The target is a DUF3055 domain-containing protein from Bacillaceae.

Target sequence: MVNERLIIHDDKEEIDTRFISFKGNNYRFDLALAASKRYQGKTMVMDLNGNQFAIINKAEAAEPGILEHYFHYTEMKAEELRMFLLEVLD

Starting nanobody, numbered sequentially along the chain: EVQVVESGGGLVQPGGSLRLSCAASGFTSGDVTILFAWYRQAPGNQHERVAIINSSGFTDYRDSVKGRFTISRDNAKNTGYLQMNSLKSEDTAVYYCATTILYLGRPPTFSTYWGQGTQVTVSS

Modelled complex:
Amino acid sequence: MVNERLIIHDDKEEIDTRFISFKGNNYRFDLALAASKRYQGKTMVMDLNGNQFAIINKAEAAEPGILEHYFHYTEMKAEELRMFLLEVLD
Amino acid sequence: EVQVVESGGGLVQPGGSLRLSCAASGFTSGDVTILFAWYRQAPGNQHERVAIINSSGFTDYRDSVKGRFTISRDNAKNTGYLQMNSLKSEDTAVYYCATTILYLGRPPTFSTYWGQGTQVTVSS
Repeated sequence: MVNERLIIHDDKEEIDTRFISFKGNNYRFDLALAASKRYQGKTMVMDLNGNQFAIINKAEAAEPGILEHYFHYTEMKAEELRMFLLEVLD
Repeated sequence: EVQVVESGGGLVQPGGSLRLSCAASGFTSGDVTILFAWYRQAPGNQHERVAIINSSGFTDYRDSVKGRFTISRDNAKNTGYLQMNSLKSEDTAVYYCATTILYLGRPPTFSTYWGQGTQVTVSS
């Protein structure tokens, strides 16, 4: 009988999560931002209206194509999110 | 009325330099944060971001301009700058300044304002 409940890693962590809604010129964003030591200085940025998230830092948020890829955004929508994240990510 | 005025474009030979300026004015004072970004568009191409500087001085550059272009800002004048050195023919484009005014209240809001564009032509 195969043991199908082999746990490879099981940690608990309480993390502060910031829930933010904002609107840029054309798009509304409803986000959760969660930072944890397990992310090595990165932040989990969660799109609360979709099933998409990214674990990123400021430099990654600035990189062309990264937000578009992770969130499946058009360039126009991603630029609005990017401008916000560049001010609020560490 | 918020205004964004670009200047500094022109015709230059390959290897030359230009400095672009982006002056932002007409926004209501208060607890606001300003970001500057430069975009460019050549005929037949999509626009692309060239450089960005946030309120704390964090900068990011497109790979093709790293080491040649420098973005900077003068907060007292609400002005962003793009120093463009070692210009190449592929840098020929209309350059646009985007100025984002961010209010970090609750809820946060922002608006981005664009200049009319300034032509940069690199030709022998």

All structures and outcomes here are computed predictions, untested by experiment.

## Design 1: F58W+T109W

F58W+T109W seems to help predicted binding. In the binder's CDR2, tryptophan covers the same target residues as phenylalanine did, K58, A59, A62 and L86, perhaps more fully. CDR3 position 109 only grazes target K23 before and after. Neither substitution can be credited alone, and both enter the baseline, the best design so far.

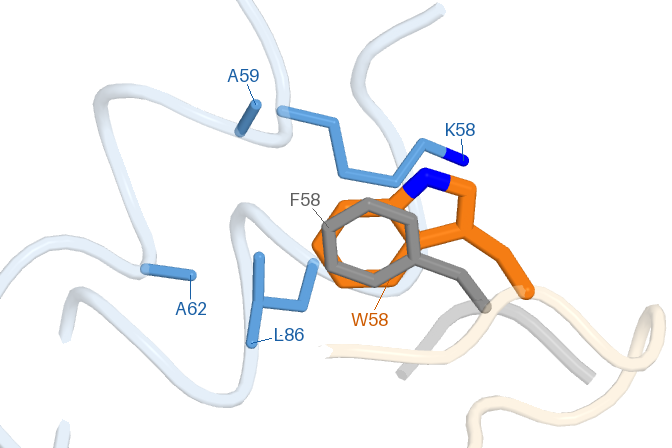
F58W beside target K58, A59, A62 and L86, with the old side chain gray, the new one orange and target residues blue. Only one of the repeated predictions is pictured each time, with dashes for its possible hydrogen bonds; only those that persist from model to model count as bonds in the text.

## Design 2: W58E+F110V

Consider W58E+F110V. It greatly hurts predicted binding, and no reliable complex emerges. In the baseline, binder W58 covers a helical patch, while F110 in CDR3 rests against target F22, G24 and E80. Removing both rings plausibly sacrifices too much packing.

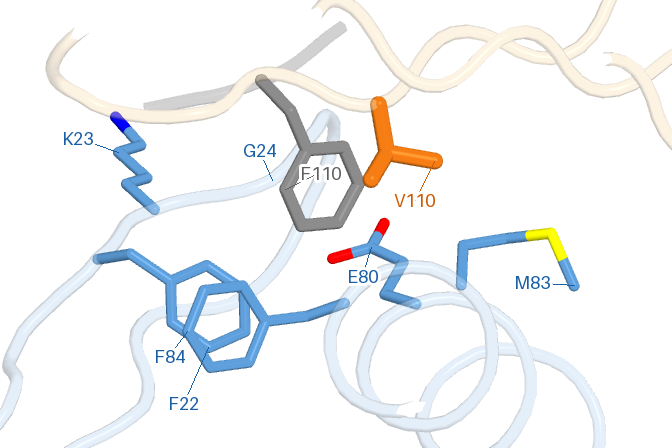
F110V with target F22, K23, G24, E80, M83 and F84.

## Design 3: S55N+D60I

With S55N+D60I, the binder is predicted to bind far less tightly and cannot be placed with confidence. In the baseline CDR2, S55 hydrogen-bonds to target E87 through backbone and side chain, and D60 touches target A62. Asparagine may not reproduce serine's geometry, though either substitution could be responsible.

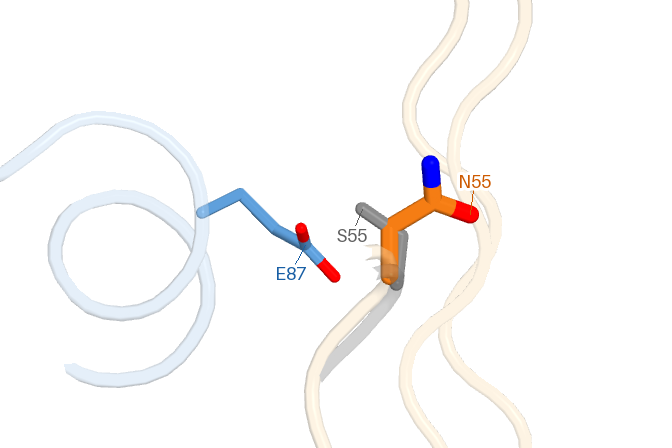
S55N beside target E87.

## Design 4: L35K

For the L35K variant, predicted affinity falls sharply, leaving no dependable binding geometry. Binder L35 in CDR1 lies against target M83 and E87. Although lysine might pair with the glutamate, the likely cost of partly burying a charge beside methionine appears greater.

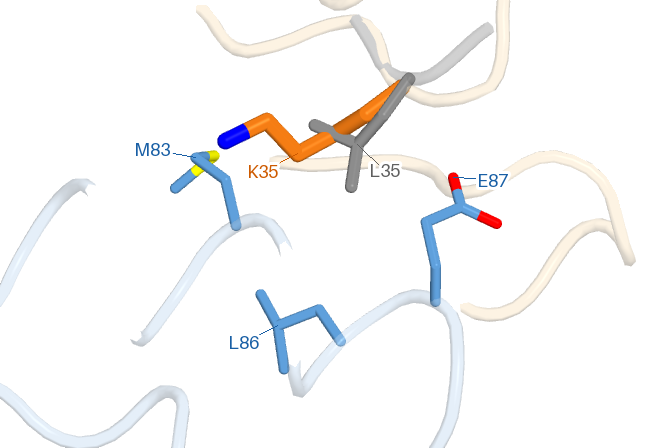
L35K, overlaid on the baseline pose, with target M83, L86 and E87.

## Design 5: S55A+W58Y

S55A+W58Y seems to hurt predicted binding badly, and the binder's placement becomes uncertain. Alanine lacks the hydroxyl that bonds to target E87, while tyrosine offers a smaller ring with a polar tip to the patch around target A59 and L86. Their effects cannot be separated.

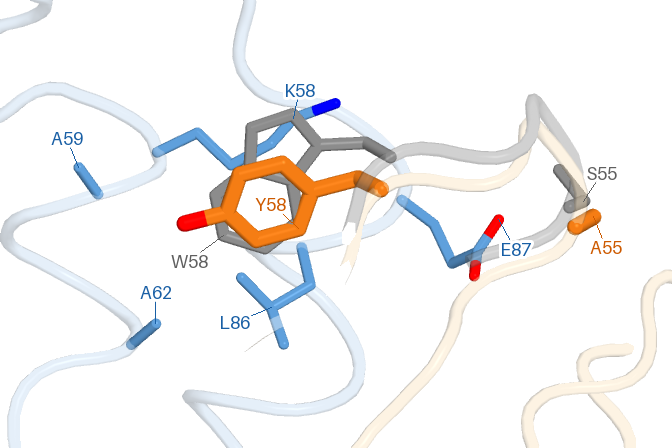
W58Y and S55A with target K58, A59, A62, L86 and E87.

## Design 6: N54W+F110Y

Now take N54W+F110Y. It severely weakens predicted binding and yields no trustworthy complex. Binder N54 in CDR2 hydrogen-bonds to the backbone of target L86, an arrangement that bulky tryptophan is unlikely to preserve. Tyrosine also adds a hydroxyl that may fit poorly near target F22.

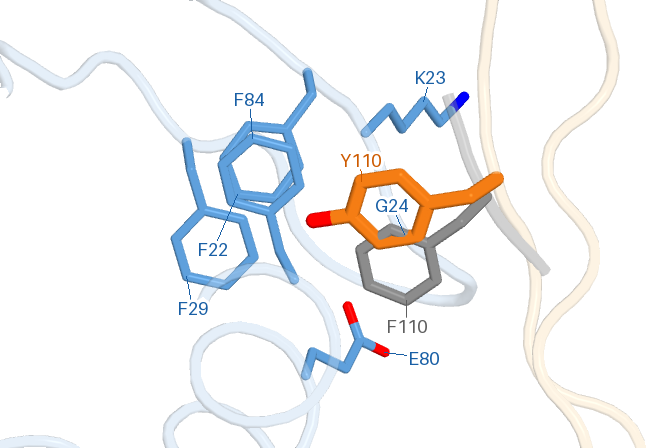
F110Y, overlaid on the baseline pose, with target F22, K23, G24, F29, E80 and F84.

## Design 7: S55D+S111E

With S55D+S111E, the binder is expected to bind much less tightly, and its orientation is unresolved. Aspartate replaces a hydrogen-bond partner of target E87 with a like charge, so repulsion is plausible. Binder S111 in CDR3 only brushes target N25, but its replacement may also contribute.

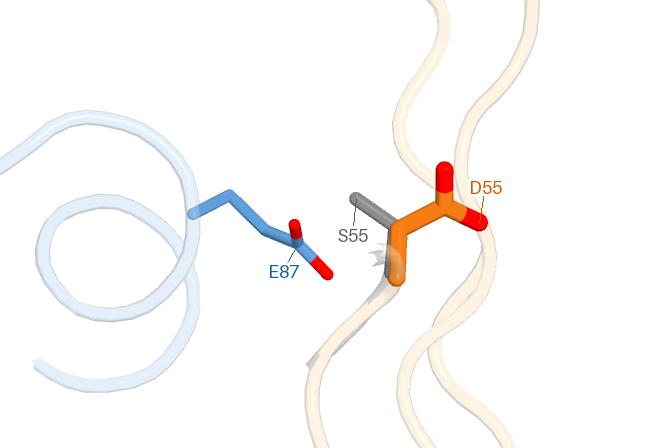
S55D beside target E87.

## Design 8: L35V

For the L35V variant, computed affinity falls. Valine keeps the contact with target E87 but no longer reaches target M83, and a new hydrogen bond from binder T33 to that glutamate does not compensate. Together with L35K, this suggests that the position needs both reach and nonpolar character.

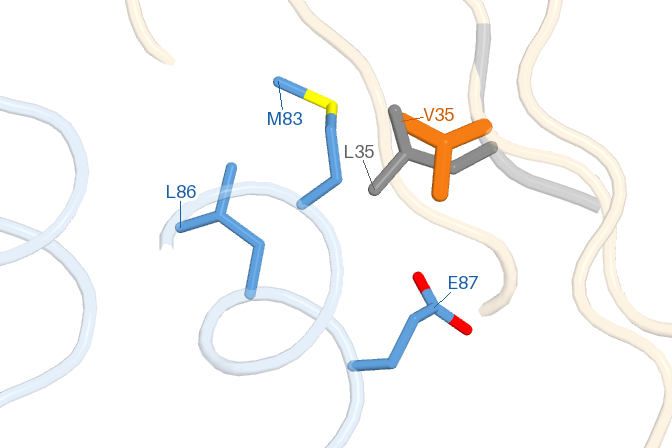
L35V with target M83, L86 and E87.

## Design 9: N54H

N54H seems very harmful to predicted binding, with no credible bound arrangement. This time the asparagine that bonds to the backbone of target L86 is replaced alone. Histidine can also donate a hydrogen bond, so the site probably demands asparagine's size and geometry as well.

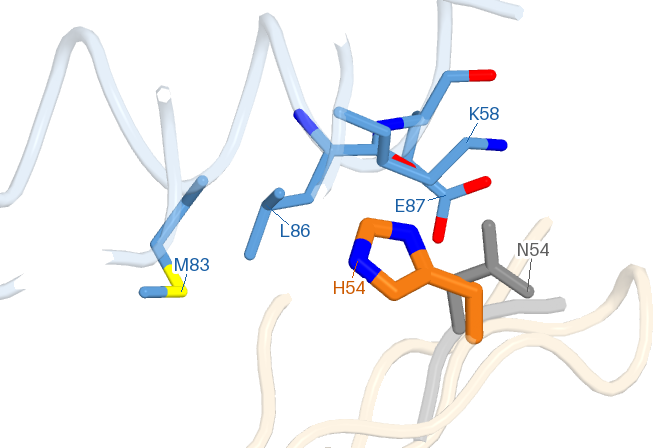
N54H, overlaid on the baseline pose, with target K58, M83, L86 and E87.

## Design 10: F110L

Consider F110L. It helps predicted binding and joins the baseline. Leucine keeps the packing against target F22 and G24 and the backbone hydrogen bond with K23, while trading target E80 for F84. A flexible hydrocarbon may suit this aromatic surface better than another ring.

Elsewhere, binder T33 bonds to target E87, and binder T100 and L102 gain contact with target M83 and F84, respectively. Binder L35 loses target M83, so that contact alone cannot explain the L35V result.

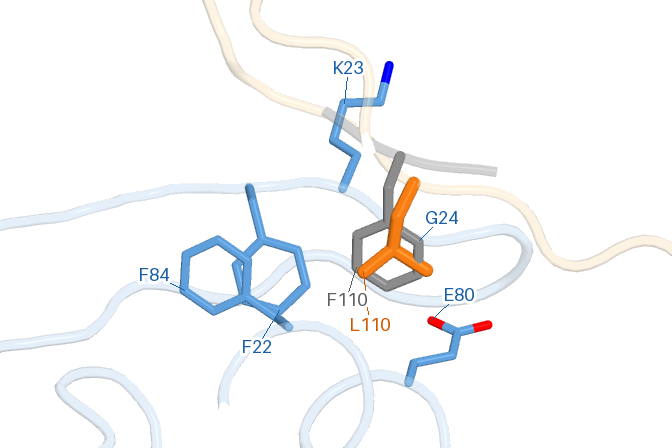
F110L with target F22, K23, G24, E80 and F84.

## Design 11: S111N

With S111N, the modelled binder appears to bind less tightly. In the current baseline, serine hydrogen-bonds to target N25, whereas asparagine merely skims G24 and N25. Binder L102 also loses target F84 and E87, and binder T33 loses its hydrogen bond, suggesting that the loops shift.

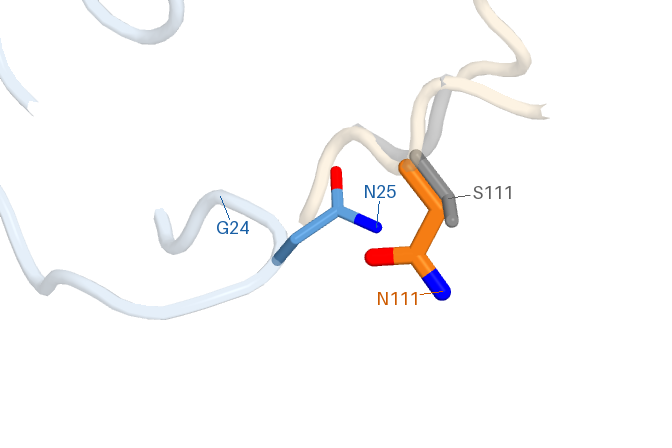
S111N beside target G24 and N25.

## Design 12: T33K+S111N

For the T33K+S111N variant, predicted affinity rises, and both substitutions are carried forward. In CDR1, K33 lies against target E87 without threonine's hydrogen bond. Binder N111 now rests on target N25, binder T112 loses its backbone bond to that residue, and binder L35 regains target M83.

Because S111N alone is unfavorable, the gain points to T33K. Charge attraction to target E87 is a plausible reason, although no salt bridge is modelled.

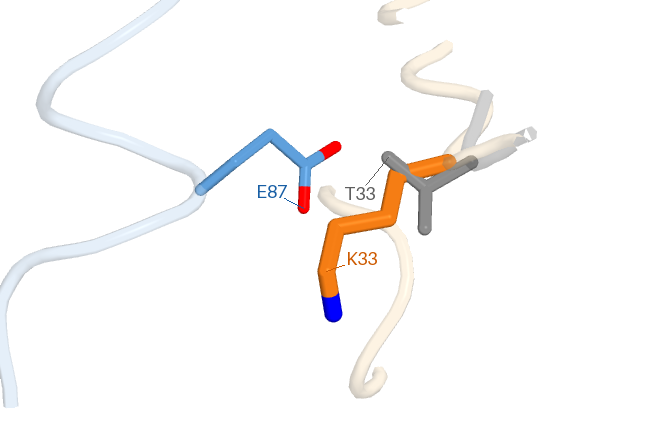
T33K beside target E87.

## Design 13: D60A+P107E

D60A+P107E seems to improve predicted binding and becomes the baseline. The local contacts do not explain why: binder position 60 still only grazes target A62, and CDR3 position 107 gives up a faint contact with target S21. The benefit may be indirect, since framework Y39 gains packing against target E79, framework H47 bonds to target E75, and binder L104 reaches target F84.

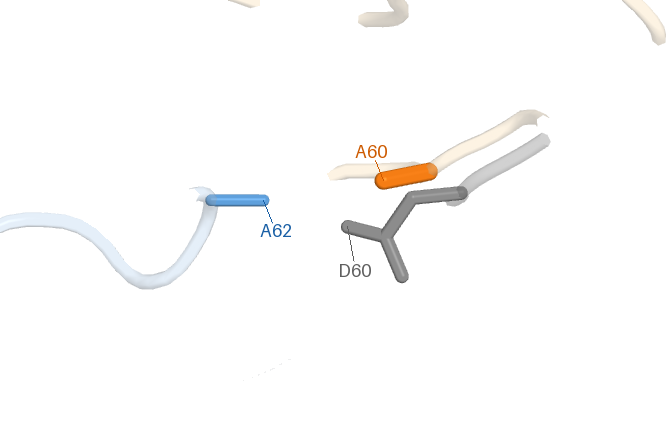
D60A beside target A62.

## Design 14: Y103R+P108I

Now take Y103R+P108I, both in CDR3. Predicted binding hardly changes, so the baseline stands. Neither residue at binder position 103 engages the target steadily. Isoleucine keeps proline's contact with target F22, loses I20 and adds a backbone hydrogen bond with K23. Binder L104 leaves target F84 and V88, so gains and losses may cancel.

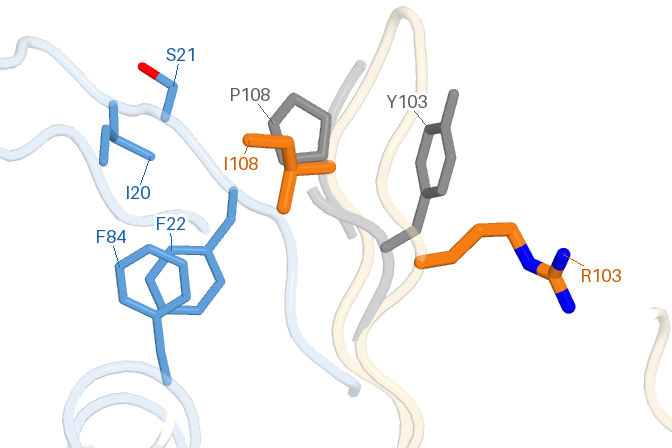
P108I and Y103R with target I20, S21, F22 and F84.

## Design 15: T100S+L102F

With T100S+L102F, the binder is predicted to bind less tightly. In CDR3, serine retains threonine's contact with target M83, and phenylalanine adds that methionine to leucine's partners, target F84 and E87. However, binder L104 loses target F84 and V88, and binder P108 loses target F22. The larger ring may displace its neighbors, though T100S could share responsibility.

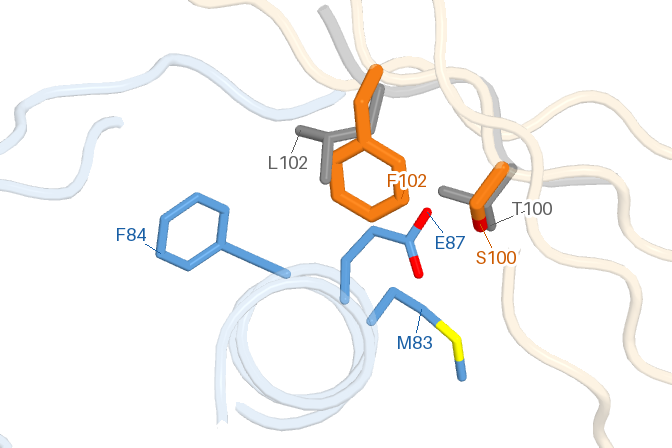
L102F and T100S with target M83, F84 and E87.

## Design 16: N111S+T112E

For the N111S+T112E variant, computed affinity drops steeply. Binder position 111 makes only glancing contact either way. The backbone hydrogen bond from binder T112 to target N25, present again in this baseline, disappears with glutamate, as do the contacts gained in design 13. T112E is the likelier cause, since serine at 111 is tolerated earlier, but it is not tested alone.

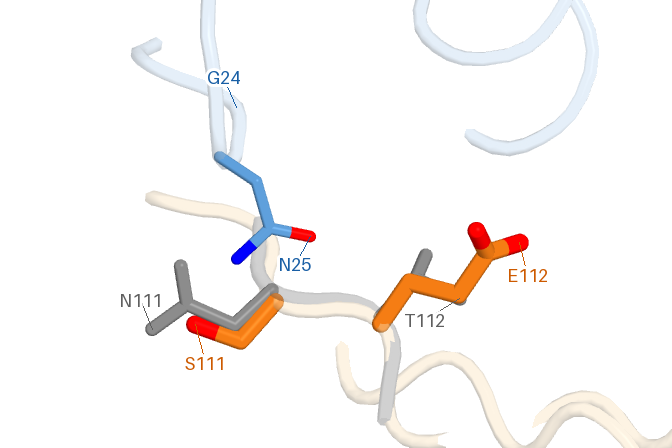
T112E and N111S beside target G24 and N25.

## Design 17: S55K+W58E

S55K+W58E seems to damage predicted binding severely. Binder K55 keeps the backbone hydrogen bond to target E87 but loses the one made by serine's hydroxyl. Binder E58 forms a salt bridge with target K58 while abandoning target A59, A62 and L86. Complementary charges apparently cannot replace a well-placed hydroxyl and broad nonpolar packing.

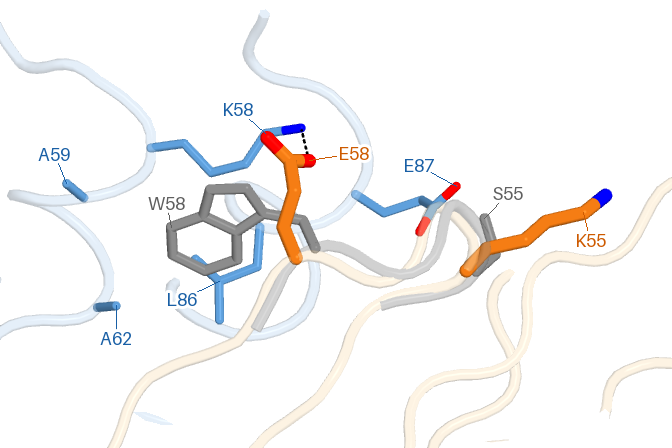
W58E and S55K with target K58, A59, A62, L86 and E87.

## Design 18: N54Y+L104I

Consider N54Y+L104I. It strongly reduces predicted binding. Tyrosine lies against target M83 and L86 but forfeits asparagine's bond to the target backbone, and isoleucine loses leucine's hold on target F84 and V88. Framework hydrogen bonds to target E75 and E79 also vanish. The result fits the other ring substitutions at binder position 54, although L104I may add to the loss.

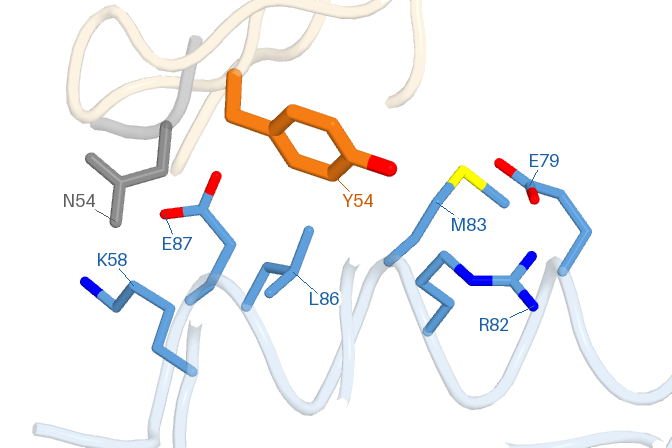
N54Y with target K58, E79, R82, M83, L86 and E87.

## Design 19: P108I

With P108I, the modelled binder appears to bind about as tightly, and the baseline is retained. As in design 14, isoleucine exchanges contact with target I20 for a backbone bond with target K23, while binder L104 loses its packing. The similar outcome suggests that Y103R matters little in that pair.

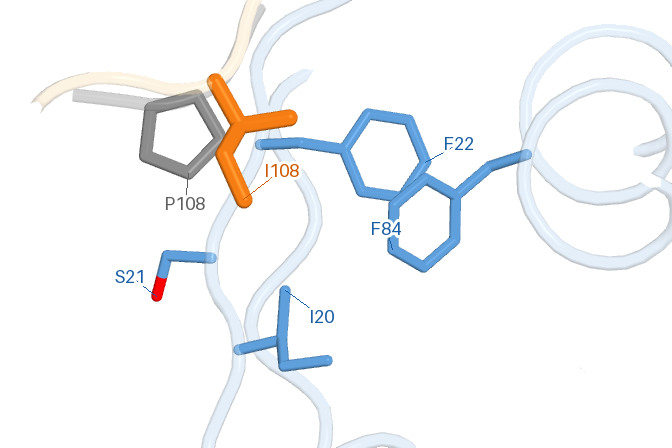
P108I with target I20, S21, F22 and F84.

## What the target wants from a binder

The best design overall is design 13, which carries T33K+F58W+D60A+P107E+T109W+F110L+S111N and is predicted to bind far better than the starting nanobody.

Final sequence: EVQVVESGGGLVQPGGSLRLSCAASGFTSGDVKILFAWYRQAPGNQHERVAIINSSGWTAYRDSVKGRFTISRDNAKNTGYLQMNSLKSEDTAVYYCATTILYLGREPWLNTYWGQGTQVTVSS

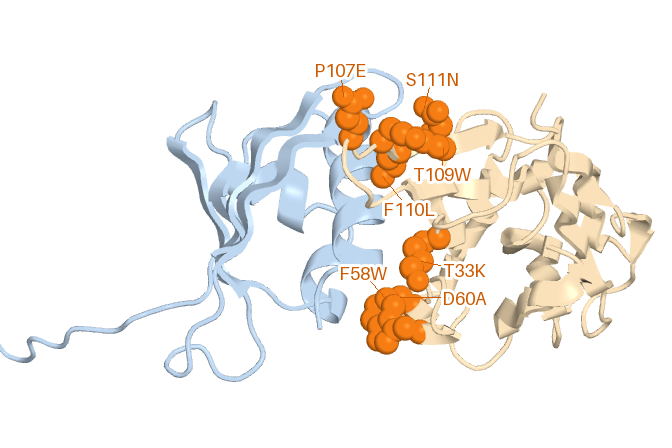
The final complex, with the target pale blue, the binder pale orange and side chains that differ from the start as orange spheres.

In CDR2, the predictions favor small, precise hydrogen-bonding residues: binder N54 for the backbone of target L86, and binder S55 for target E87. Beside them, a large aromatic at binder position 58 covers target K58, A59, A62 and L86. In CDR1, they favor lysine at 33 and leucine at 35, both against target E87.

In CDR3, leucines at 102, 104 and 110 suit the nonpolar surface around target F84, while the backbones of binder L110 and T112 bond to the target's K23 to N25 stretch. Framework Y39 and R49 engage target E79, and framework H47 engages target E75, though none of these is varied.

The predictions disfavor rings at binder position 54 and a charged or shorter side chain at 35. On the weaker evidence of paired substitutions, they also disfavor replacing binder S55, placing glutamate at 58 or 112, and enlarging L102.